# Substitutions in a nanobody directed at a NifU N-terminal domain protein

The target was the NIF system FeS cluster assembly NifU N-terminal domain-containing protein from a Spirochaetota bacterium.

Target sequence: MKNSLLKEHFLHPQNIGVAENFTHKTLVKSDQCNDVISVTVTIANLIIHDIKIEVYGCGYAIAGASLMSEAAKGKSIEEAKAAVKEILQTVEYDVPDSNKRCIYLSHKALEKLCDQIEVAK

Starting nanobody, numbered sequentially rather than by an antibody scheme: QVQLVESGGGLVQAGGSLRLSCAASGFTEDPIGYAWYRQAPGKEREWVAAIALDDDTTKYADSVKGRFTISRDNAKNTVYLQMNSLKPEDTAVYYCYVISQGIYWGQGTQVTVSA

Predicted complex (target, then binder):
């Protein structure tokens, strides 16, 4: 793994756990492996004030979730979706084709959270 | 299938040392790294150390830097955690985790550090 950002998040994932007094939660299971991502967030005024992840899966799923959580924290929901997509695209070059879905499982989880929030409006 | 077996835990006095081992077998895809996590009673599982298999890059939690050393033996598919200068706050169940295409945790090994 040559990408230094992906390697840092792979070796030392950020924001692991459950957000205290979270406002929204989602769980996404991969269709093609046993990877599972749980995301909890504290959102007020459409801003993500806190975000935590629990990942039971491969290192690429862990790194992707860690990158997602760091890119999303402190942003509006729309800004977070864009930032997360951009950072994952930046690192995917070093990800084997069979694992690219793993780093994007976290983005899928964020999109699901965002859909839940829009529907509740 | 993939099995991870941790060993080497036990009871030790503060300031003592232990060496944990994790023997791994049954991989369907090559692992890219190993990590150690720990979980103290009533707390969430916390990351301790990790090693990348491509270049042996290591990372440590701030609470263990300078005291713990992660290493591996490729011929035996084994990862080690050398724990020196142990403190009561290091008391936990220690889990091995393979960084690969699988979701696998061992049963853990108990480390207890008495004052």
């Amino acid at each position: 793994m040559k990408n230094s950002l992906l390697k840092e998040h792979f070796l030392h994932p950020q924001n692991i756990g459950v957000a205290e007094n979270f406002t929204h939660k989602t769980l996404v299971k991969s269709d093609q492996c046993n990877d599972v991502i749980s995301v909890t967030v504290t959102i007020a005024n459409l801003i993500i004030h806190d975000i935590k992840i629990e990942v039971y899966g491969c290192g690429y799923a862990i790194a992707g979730a860690s990158l997602m959580s760091e890119a999303a924290k402190g942003k509006s929901i729309e800004e977070a979706k864009a930032a997360v997509k951009e950072i994952l695209q930046t690192v995917e070059y070093d990800v084997p084709d069979s694992n690219k879905r793993c780093i994007y499982l976290s983005h899928k989880a964020l999109e699901k959270l965002c859909d839940q929030i829009e529907v509740a409006k | 299938q993939v099995q991870l077996v941790e060993s080497g835990g036990g009871l030790v006095q503060a300031g003592g040392s232990l060496r944990l081992s994790c023997a791994a077998s049954g991989f369907t895809e090559d692992p890219i790294g190993y990590a150690w996590y720990r979980q103290a009673p009533g707390k969430e599982r916390e990351w301790v150390a990790a090693i990348a298999l491509d270049d042996d890059t290591t990372k440590y939690a701030d609470s263990v830097k300078g005291r713990f050393t992660i290493s591996r033996d490729n011929a035996k598919n084994t990862v080690y955690l050398q724990m020196n200068s142990l403190k009561p706050e290091d008391t936990a169940v220690y889990y091995c985790y393979v960084i690969s295409q699988g979701i696998y945790w061992g049963q853990g090994t108990q480390v207890t550090v008495s004052a």

All structures and binding effects here are model predictions, and experiments might show otherwise.

## CDR2 and CDR3

The first design carried A52Y, replacing a CDR2 alanine that lay against target Leu11. Per the model, A52Y probably impaired recognition of the target. No reliable pose emerged, suggesting that the site had too little room for an aromatic ring. The starting sequence remained the incumbent.

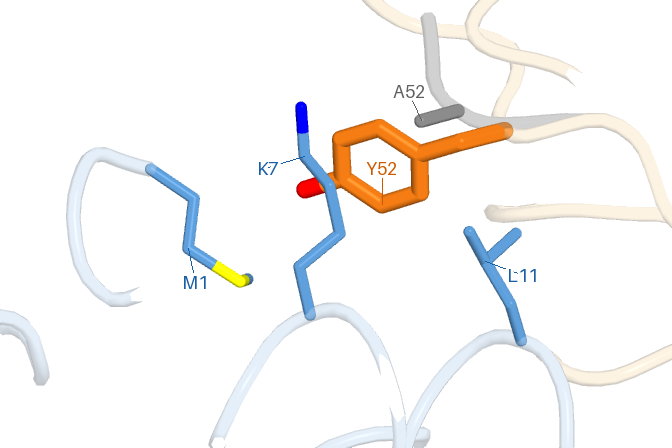
A52Y near target Met1, Lys7 and Leu11, with the old side chain in gray, the new one in orange and target residues in blue. Here and below, any dashes link polar atoms that lie close in one sampled model; the text counts only contacts that most of the models share.

Y97W replaced a CDR3 tyrosine that rested on target Ile62. With Y97W, the binder's predicted hold on the target tightened, and this design became the incumbent. The tryptophan lay against target Pro13 instead. Its broad indole face may have offered a better nonpolar match to the proline ring.

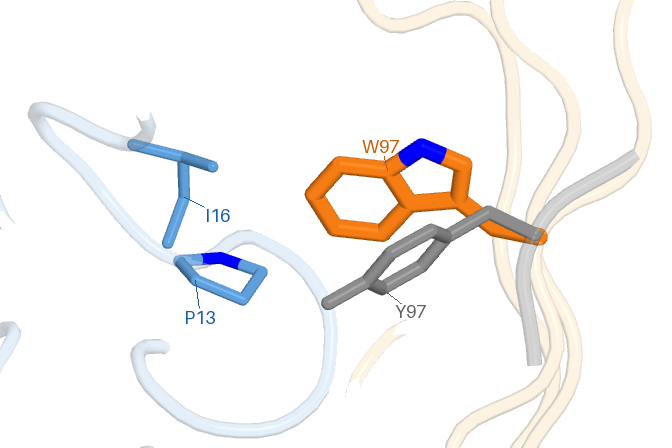
Y97W with target Pro13 and Ile16, the old binder superposed on the new pose.

The next design combined A52Y, S100I and Q101A. Ala52 contacted target Lys7 and Leu11, Ser100 grazed target Gly57, Cys58 and Gly59, and Gln101 grazed target Tyr56 and Gly57. Introducing these substitutions greatly decreased predicted affinity, and they were dropped. The model found no dependable pose. Tyr52 had already caused this by itself, so little could be learned about the CDR3 changes.

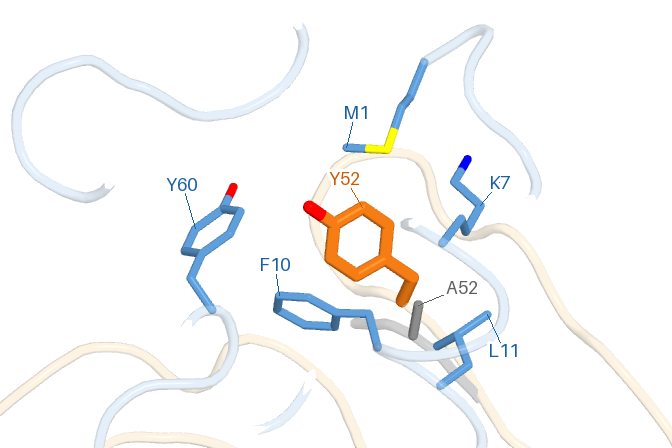
A52Y with target Met1, Lys7, Phe10, Leu11 and Tyr60.

## CDR1 and its neighboring loops

I32L and G33A altered CDR1, where Ile32 lay against target Phe10 and Gly33 only brushed it. The variant was predicted to bind about as tightly as the incumbent and was not retained. Both new side chains met Phe10, Leu32 also reached target Cys58, and binder Ile99 gained contact with target Ile62. The added nonpolar contact brought no evident benefit.

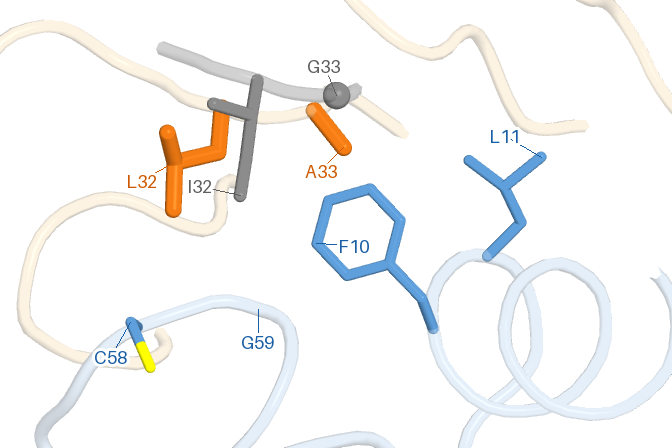
I32L and G33A with target Phe10, Leu11, Cys58 and Gly59.

Q101Y replaced the glutamine that skimmed target Tyr56 and Gly57. The computed call was no difference, and the incumbent stood. Tyr101 settled against Tyr56, while binder Ile99 and Ile103 picked up target Leu11 and Glu54, respectively. Binder Asp54 lost its hydrogen bond to the backbone of target Met1, so gains and losses may have canceled.

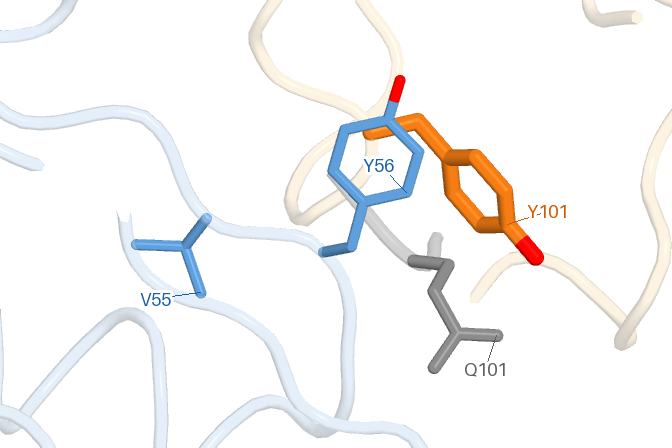
Q101Y with target Val55 and Tyr56, the old binder superposed on the new pose.

I32D, A52L and T57D were made together. Ile32 had contacted target Phe10, Ala52 target Lys7 and Leu11, and Thr57 target Lys7. Per the model, the combination probably impaired recognition, and it was set aside. Asp32 stayed on Phe10 and hydrogen-bonded to the backbone of target Gly59, while Leu52 met Phe10 and Leu11. Asp57 formed a salt bridge with Lys7, but binder Asp54 lost its own. Merely trading ion pairs may not have offset the cost of a charge beside Phe10 or extra bulk at position 52.

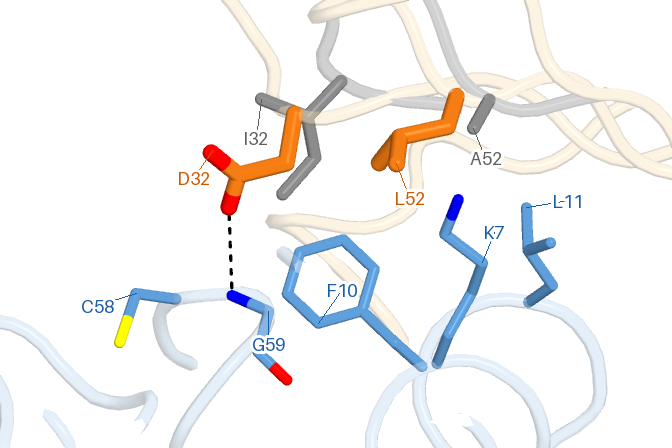
A52L and I32D with target Lys7, Phe10, Leu11, Cys58 and Gly59.

Another design paired D54N with S100T. Asp54 had a salt bridge to target Lys7 and a hydrogen bond to the target Met1 backbone, whereas Ser100 lightly touched target Gly57 to Gly59. With these substitutions, the modelled hold loosened sharply, and neither was kept. Asn54 made only glancing contact with Met1 and Lys7, Thr100 behaved much like serine, and binder Ile32 reached Gly59. Loss of the negative charge facing Lys7 was the likeliest cause, although a cost from Thr100 could not be excluded.

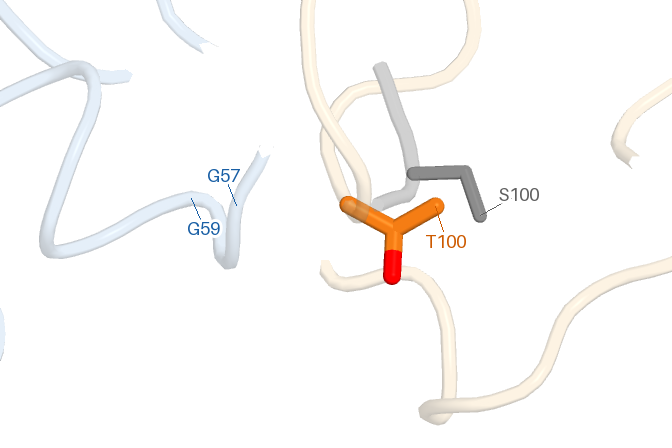
S100T with target Gly57 and Gly59.

I32D and A52L were next combined with S100D. The original residues lay, respectively, on target Phe10, on target Lys7 and Leu11, and loosely beside target Gly57 to Gly59. Introducing the three greatly decreased predicted affinity, leaving the incumbent in place. No credible pose was obtained. The first two had still allowed one alongside T57D, so Asp100 may have added a penalty, or Asp57 may have been compensating earlier.

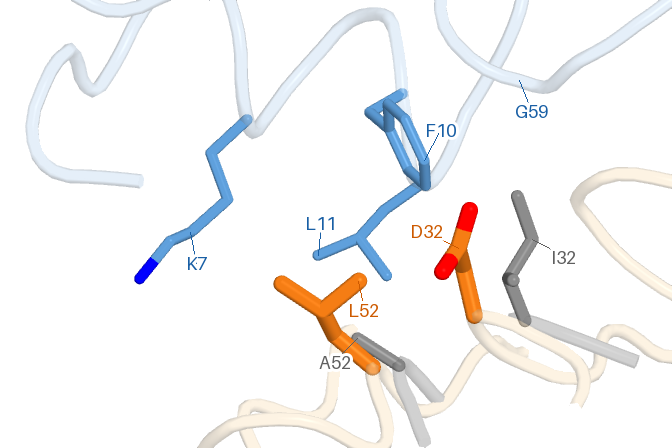
A52L and I32D with target Lys7, Phe10, Leu11 and Gly59.

G33F and I99T changed two residues facing target Phe10, which Gly33 grazed and Ile99 contacted more fully. This variant was expected to bind far less tightly than the incumbent and was discarded. The model could not place it with confidence. A phenyl ring in the space left by glycine could have crowded Phe10, but the substitutions were not separated.

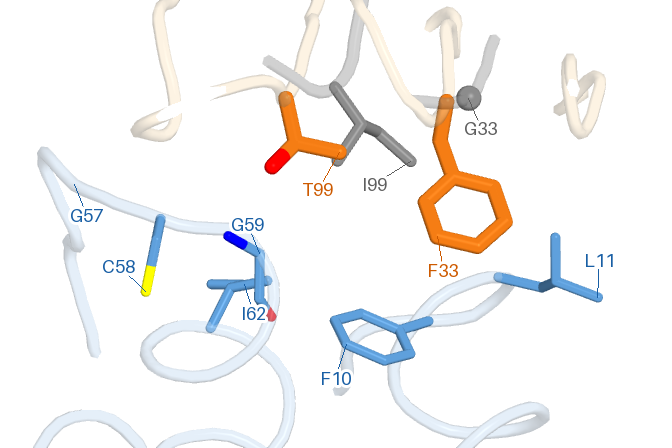
I99T and G33F with target Phe10, Leu11, Gly57, Cys58, Gly59 and Ile62.

I32L and G33A, at the positions facing target Phe10, were then joined by Q101R, at the glutamine skimming target Tyr56 and Gly57. The computed call was better, and all three entered the incumbent. Leu32 and Ala33 both rested on Phe10. Arg101 formed a salt bridge with target Asp35, lay along Tyr56 and Gly57, and made a main-chain hydrogen bond with Gly57. Binder Asp54 lost its bond to target Met1. Since the CDR1 pair had been neutral alone, the gain probably came from arginine, whose long side chain could cover the aromatic ring and still reach the carboxylate.

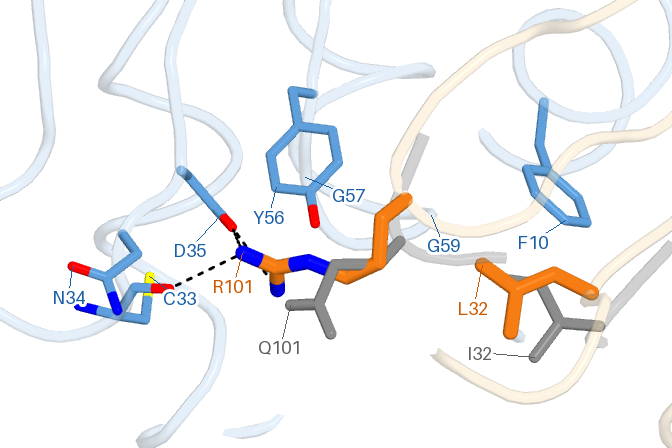
Q101R and I32L with target Phe10, Cys33, Asn34, Asp35, Tyr56, Gly57 and Gly59.

## CDR3 and the interface margins

E29F, Y34M and W97Y were introduced together. Glu29 and Tyr34 had no persistent target contact, and Trp97 only brushed target Ile16 in the incumbent's pose. Per the model, the set probably impaired recognition, and it was rejected. Phe29 grazed target Tyr56, Met34 stayed out of contact, and Tyr97 skimmed target Pro13 and Ile16. The result agreed with the earlier preference for tryptophan, though these faint contacts explained little.

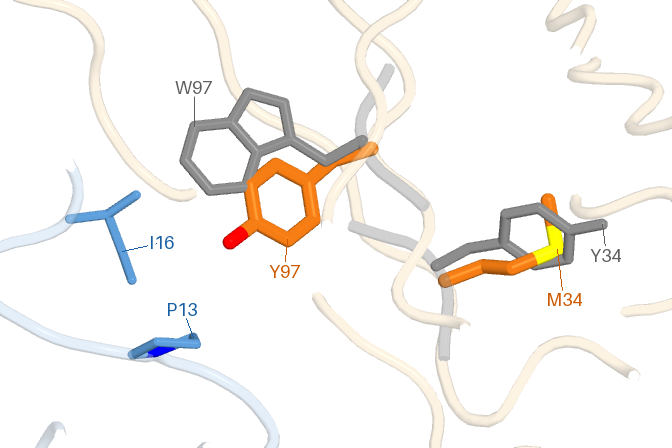
W97Y and Y34M with target Pro13 and Ile16.

W97Y, I99V and G102P all fell in CDR3. Trp97 had grazed target Ile16, Ile99 had rested on target Phe10, and Gly102 had brushed target Val55 and Tyr56. With these changes, the predicted hold loosened greatly, and the incumbent stood. Tyr97 skimmed target Ile62, Val99 moved to target Gly59, and Pro102 lightly touched target Gly57. Binder Ile103 shifted from Ile16 to Ile62, and Arg101 lost its main-chain bond with Gly57. Proline, being rigid and lacking an amide hydrogen, may have reshaped the loop, though it was not tested alone.

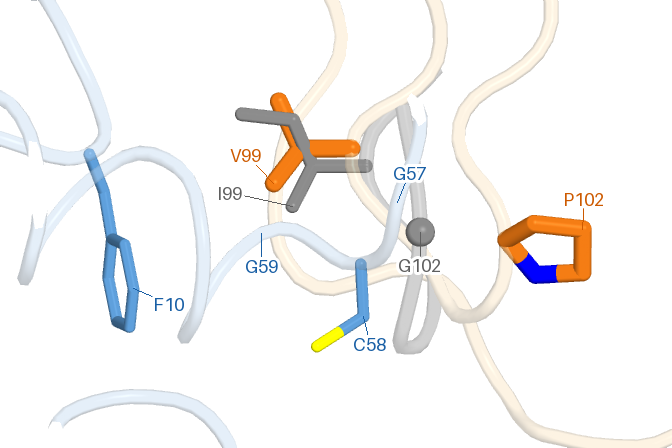
I99V and G102P with target Phe10, Gly57, Cys58 and Gly59, the old binder superposed on the new pose.

A further design carried A33G, Y34M and D56G. Of the residues replaced, only Ala33 had a steady target contact, with Phe10. Introducing the substitutions decreased predicted affinity, and none was kept. Gly33 scarcely reached Phe10, Met34 and Gly56 made no lasting contact, and binder Trp97 met target Pro13. The missing methyl group may have mattered, as may looser loops or the loss of internal support from Tyr34.

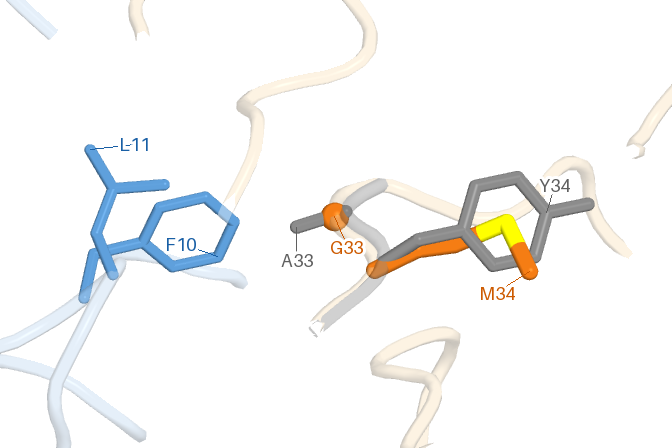
A33G and Y34M with target Phe10 and Leu11.

R101L replaced the arginine that paired with target Asp35, covered target Tyr56 and Gly57, and bonded to the Gly57 backbone. Taken alone, this substitution was predicted to weaken binding, so arginine stayed. Leu101 kept the Tyr56 contact and the main-chain bond, while binder Trp97 and Ile99 met target Pro13 and Ile62, respectively. These apparently did not make up for the lost salt bridge and the smaller surface against Gly57.

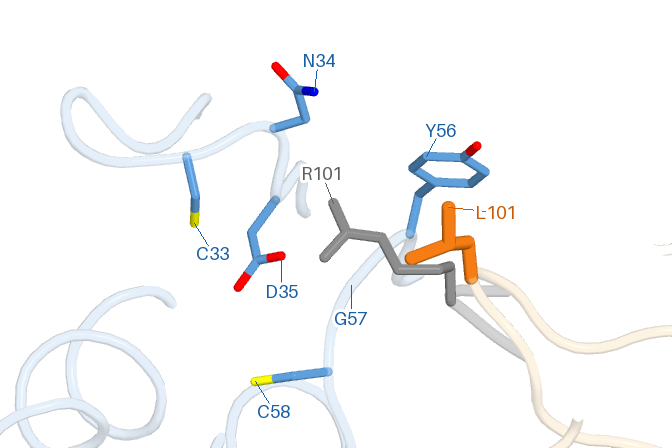
R101L with target Cys33, Asn34, Asp35, Tyr56, Gly57 and Cys58.

## The three loops along the binding face

L32F, A50Y and D54E each enlarged a contact residue. Leu32 lay on target Phe10, Ala50 lay on target Leu11, and Asp54 paired with target Lys7. The computed call was far worse, and the design was dropped. No trustworthy pose was found. Crowding was plausible, particularly from tyrosine in an alanine-sized space, but no single substitution could be blamed.

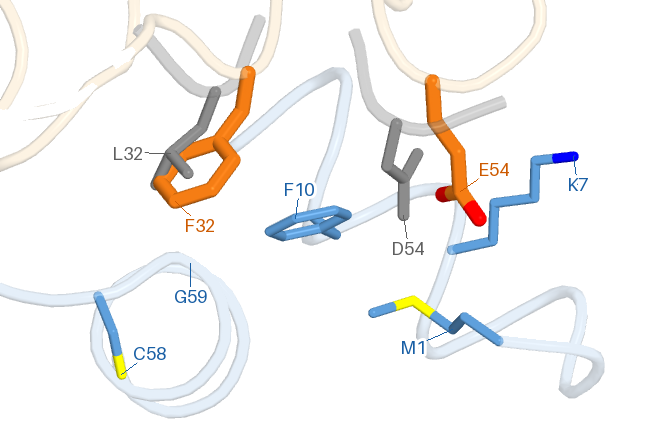
L32F and D54E with target Met1, Lys7, Phe10, Cys58 and Gly59.

D30P and I99N replaced a CDR1 aspartate with no steady target contact and the CDR3 isoleucine on target Phe10. Per the model, the pair probably enhanced recognition, and this design became the incumbent. Pro30 made no lasting contact, Asn99 only brushed Phe10 and target Ile62, and binder Trp97 settled on target Pro13. The contacts did not readily explain the gain. Proline may have stiffened CDR1, or asparagine may have let CDR3 seat more comfortably.

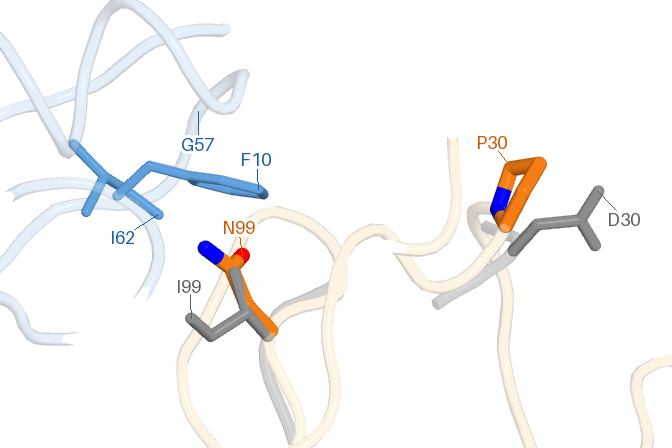
I99N and D30P with target Phe10, Gly57 and Ile62.

R101D reversed the charge of a residue that now hydrogen-bonded to the backbone of target Asn34, besides engaging target Asp35, Tyr56 and Gly57. With R101D, the modelled hold loosened markedly, and it was not adopted. Asp101 kept only the main-chain bond with Gly57. Binder Gly102 also bonded to Gly57, and binder Ile103 slid from target Ile16 to Ile62. A short acidic side chain probably both forfeited the packing and repelled Asp35.

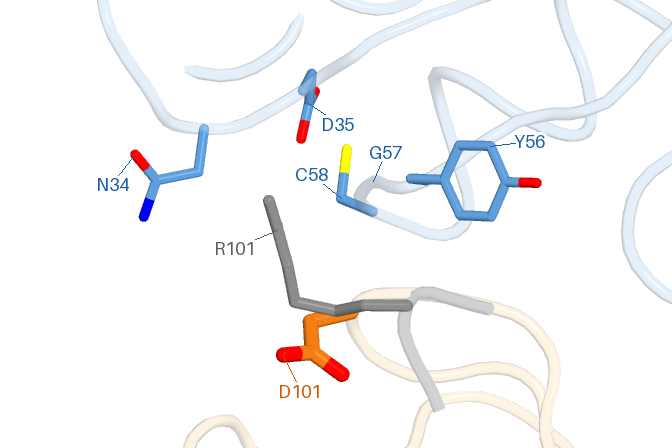
R101D with target Asn34, Asp35, Tyr56, Gly57 and Cys58.

P31I, T57S and R101Y were combined. Pro31 had no steady target contact, Thr57 lay against target Lys7, and Arg101 engaged target Asn34, Asp35, Tyr56 and Gly57. Introducing them left predicted affinity essentially unchanged, and the incumbent stood. Ile31 made no lasting contact, Ser57 hydrogen-bonded to Lys7, and Tyr101 spread over Tyr56, Gly57 and target Cys58. Binder Ala52 lost contact with target Leu11. Tyrosine had earlier only matched glutamine, so the accompanying changes may have helped its packing compensate for arginine's polar bonds.

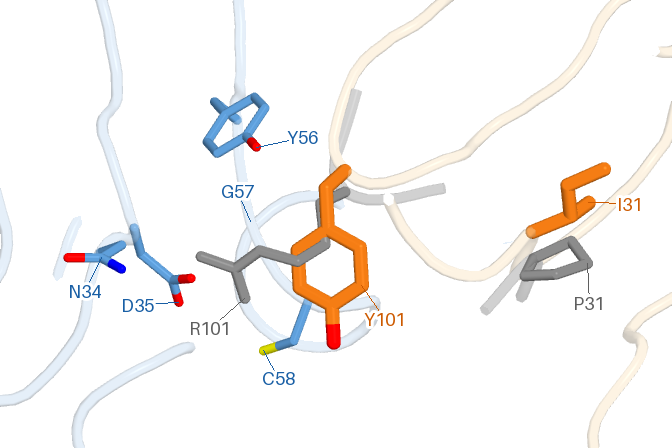
R101Y and P31I with target Asn34, Asp35, Tyr56, Gly57 and Cys58.

A52L and N99I replaced the alanine on target Leu11 and the asparagine grazing target Phe10 and Ile62. The variant was expected to bind far less tightly than the incumbent and was not retained. Leu52 pressed against target Lys7, Phe10 and Leu11, and Ile99 regained Phe10. However, binder Asp54 lost its salt bridge with Lys7, and binder Trp97 left target Pro13. That salt bridge had also vanished in the earlier Leu52 pose, suggesting that leucine displaced it, although restoring Ile99 may have contributed to the decline.

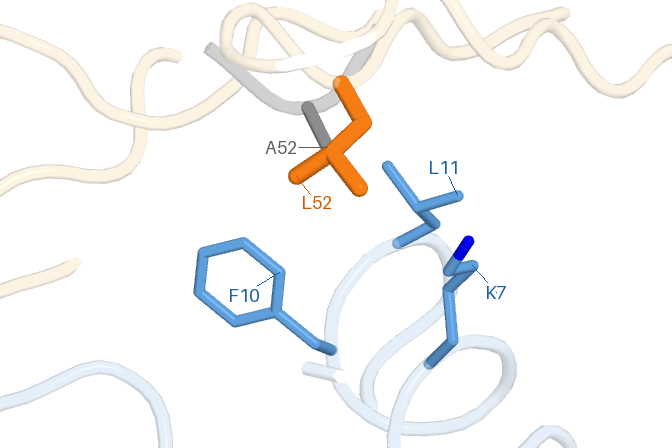
A52L with target Lys7, Phe10 and Leu11.

## What the predictions favor at this interface

The best design carried D30P, I32L, G33A, Y97W, I99N and Q101R. It had a confidently modelled interface and was predicted to bind far better than the starting nanobody.

Its sequence was: QVQLVESGGGLVQAGGSLRLSCAASGFTEPPLAYAWYRQAPGKEREWVAAIALDDDTTKYADSVKGRFTISRDNAKNTVYLQMNSLKPEDTAVYYCWVNSRGIYWGQGTQVTVSA

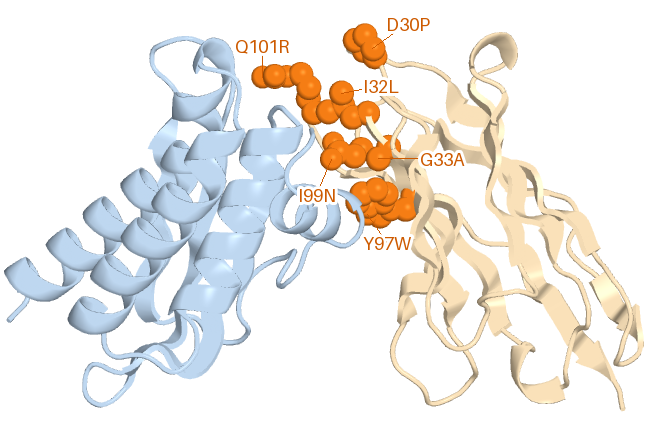
The whole final complex, with the target in pale blue, the binder in pale orange and side chains that differ from the start as orange spheres.

Around target Phe10 and Leu11, the predictions favored compact nonpolar side chains: leucine or isoleucine at binder position 32 and alanine at 33, 50 and 52. Binder Trp47 and Lys59, which were never varied, also met Leu11, the former through a hydrogen bond to its backbone. Target Lys7 was best served by acidic partners, binder Asp54 and Asp55, with Thr57 alongside.

In CDR3, the predictions favored tryptophan at 97, facing target Pro13, while binder Ile103 covered target Ile16. Position 101 suited arginine, which spanned target Tyr56 and Gly57 to reach Asn34 and Asp35; tyrosine kept pace only in a design with other changes. Pro30 and Asn99 were favored as a pair, despite making little direct contact.

The clearest things to avoid were bulk at binder position 52 and an acid at 101, where leucine also fell short. Evidence from combined substitutions further argued against aromatic rings at 33 or 50, aspartate at 32, loss of the charge at 54, replacement of Tyr34 or Ser100, and proline at 102.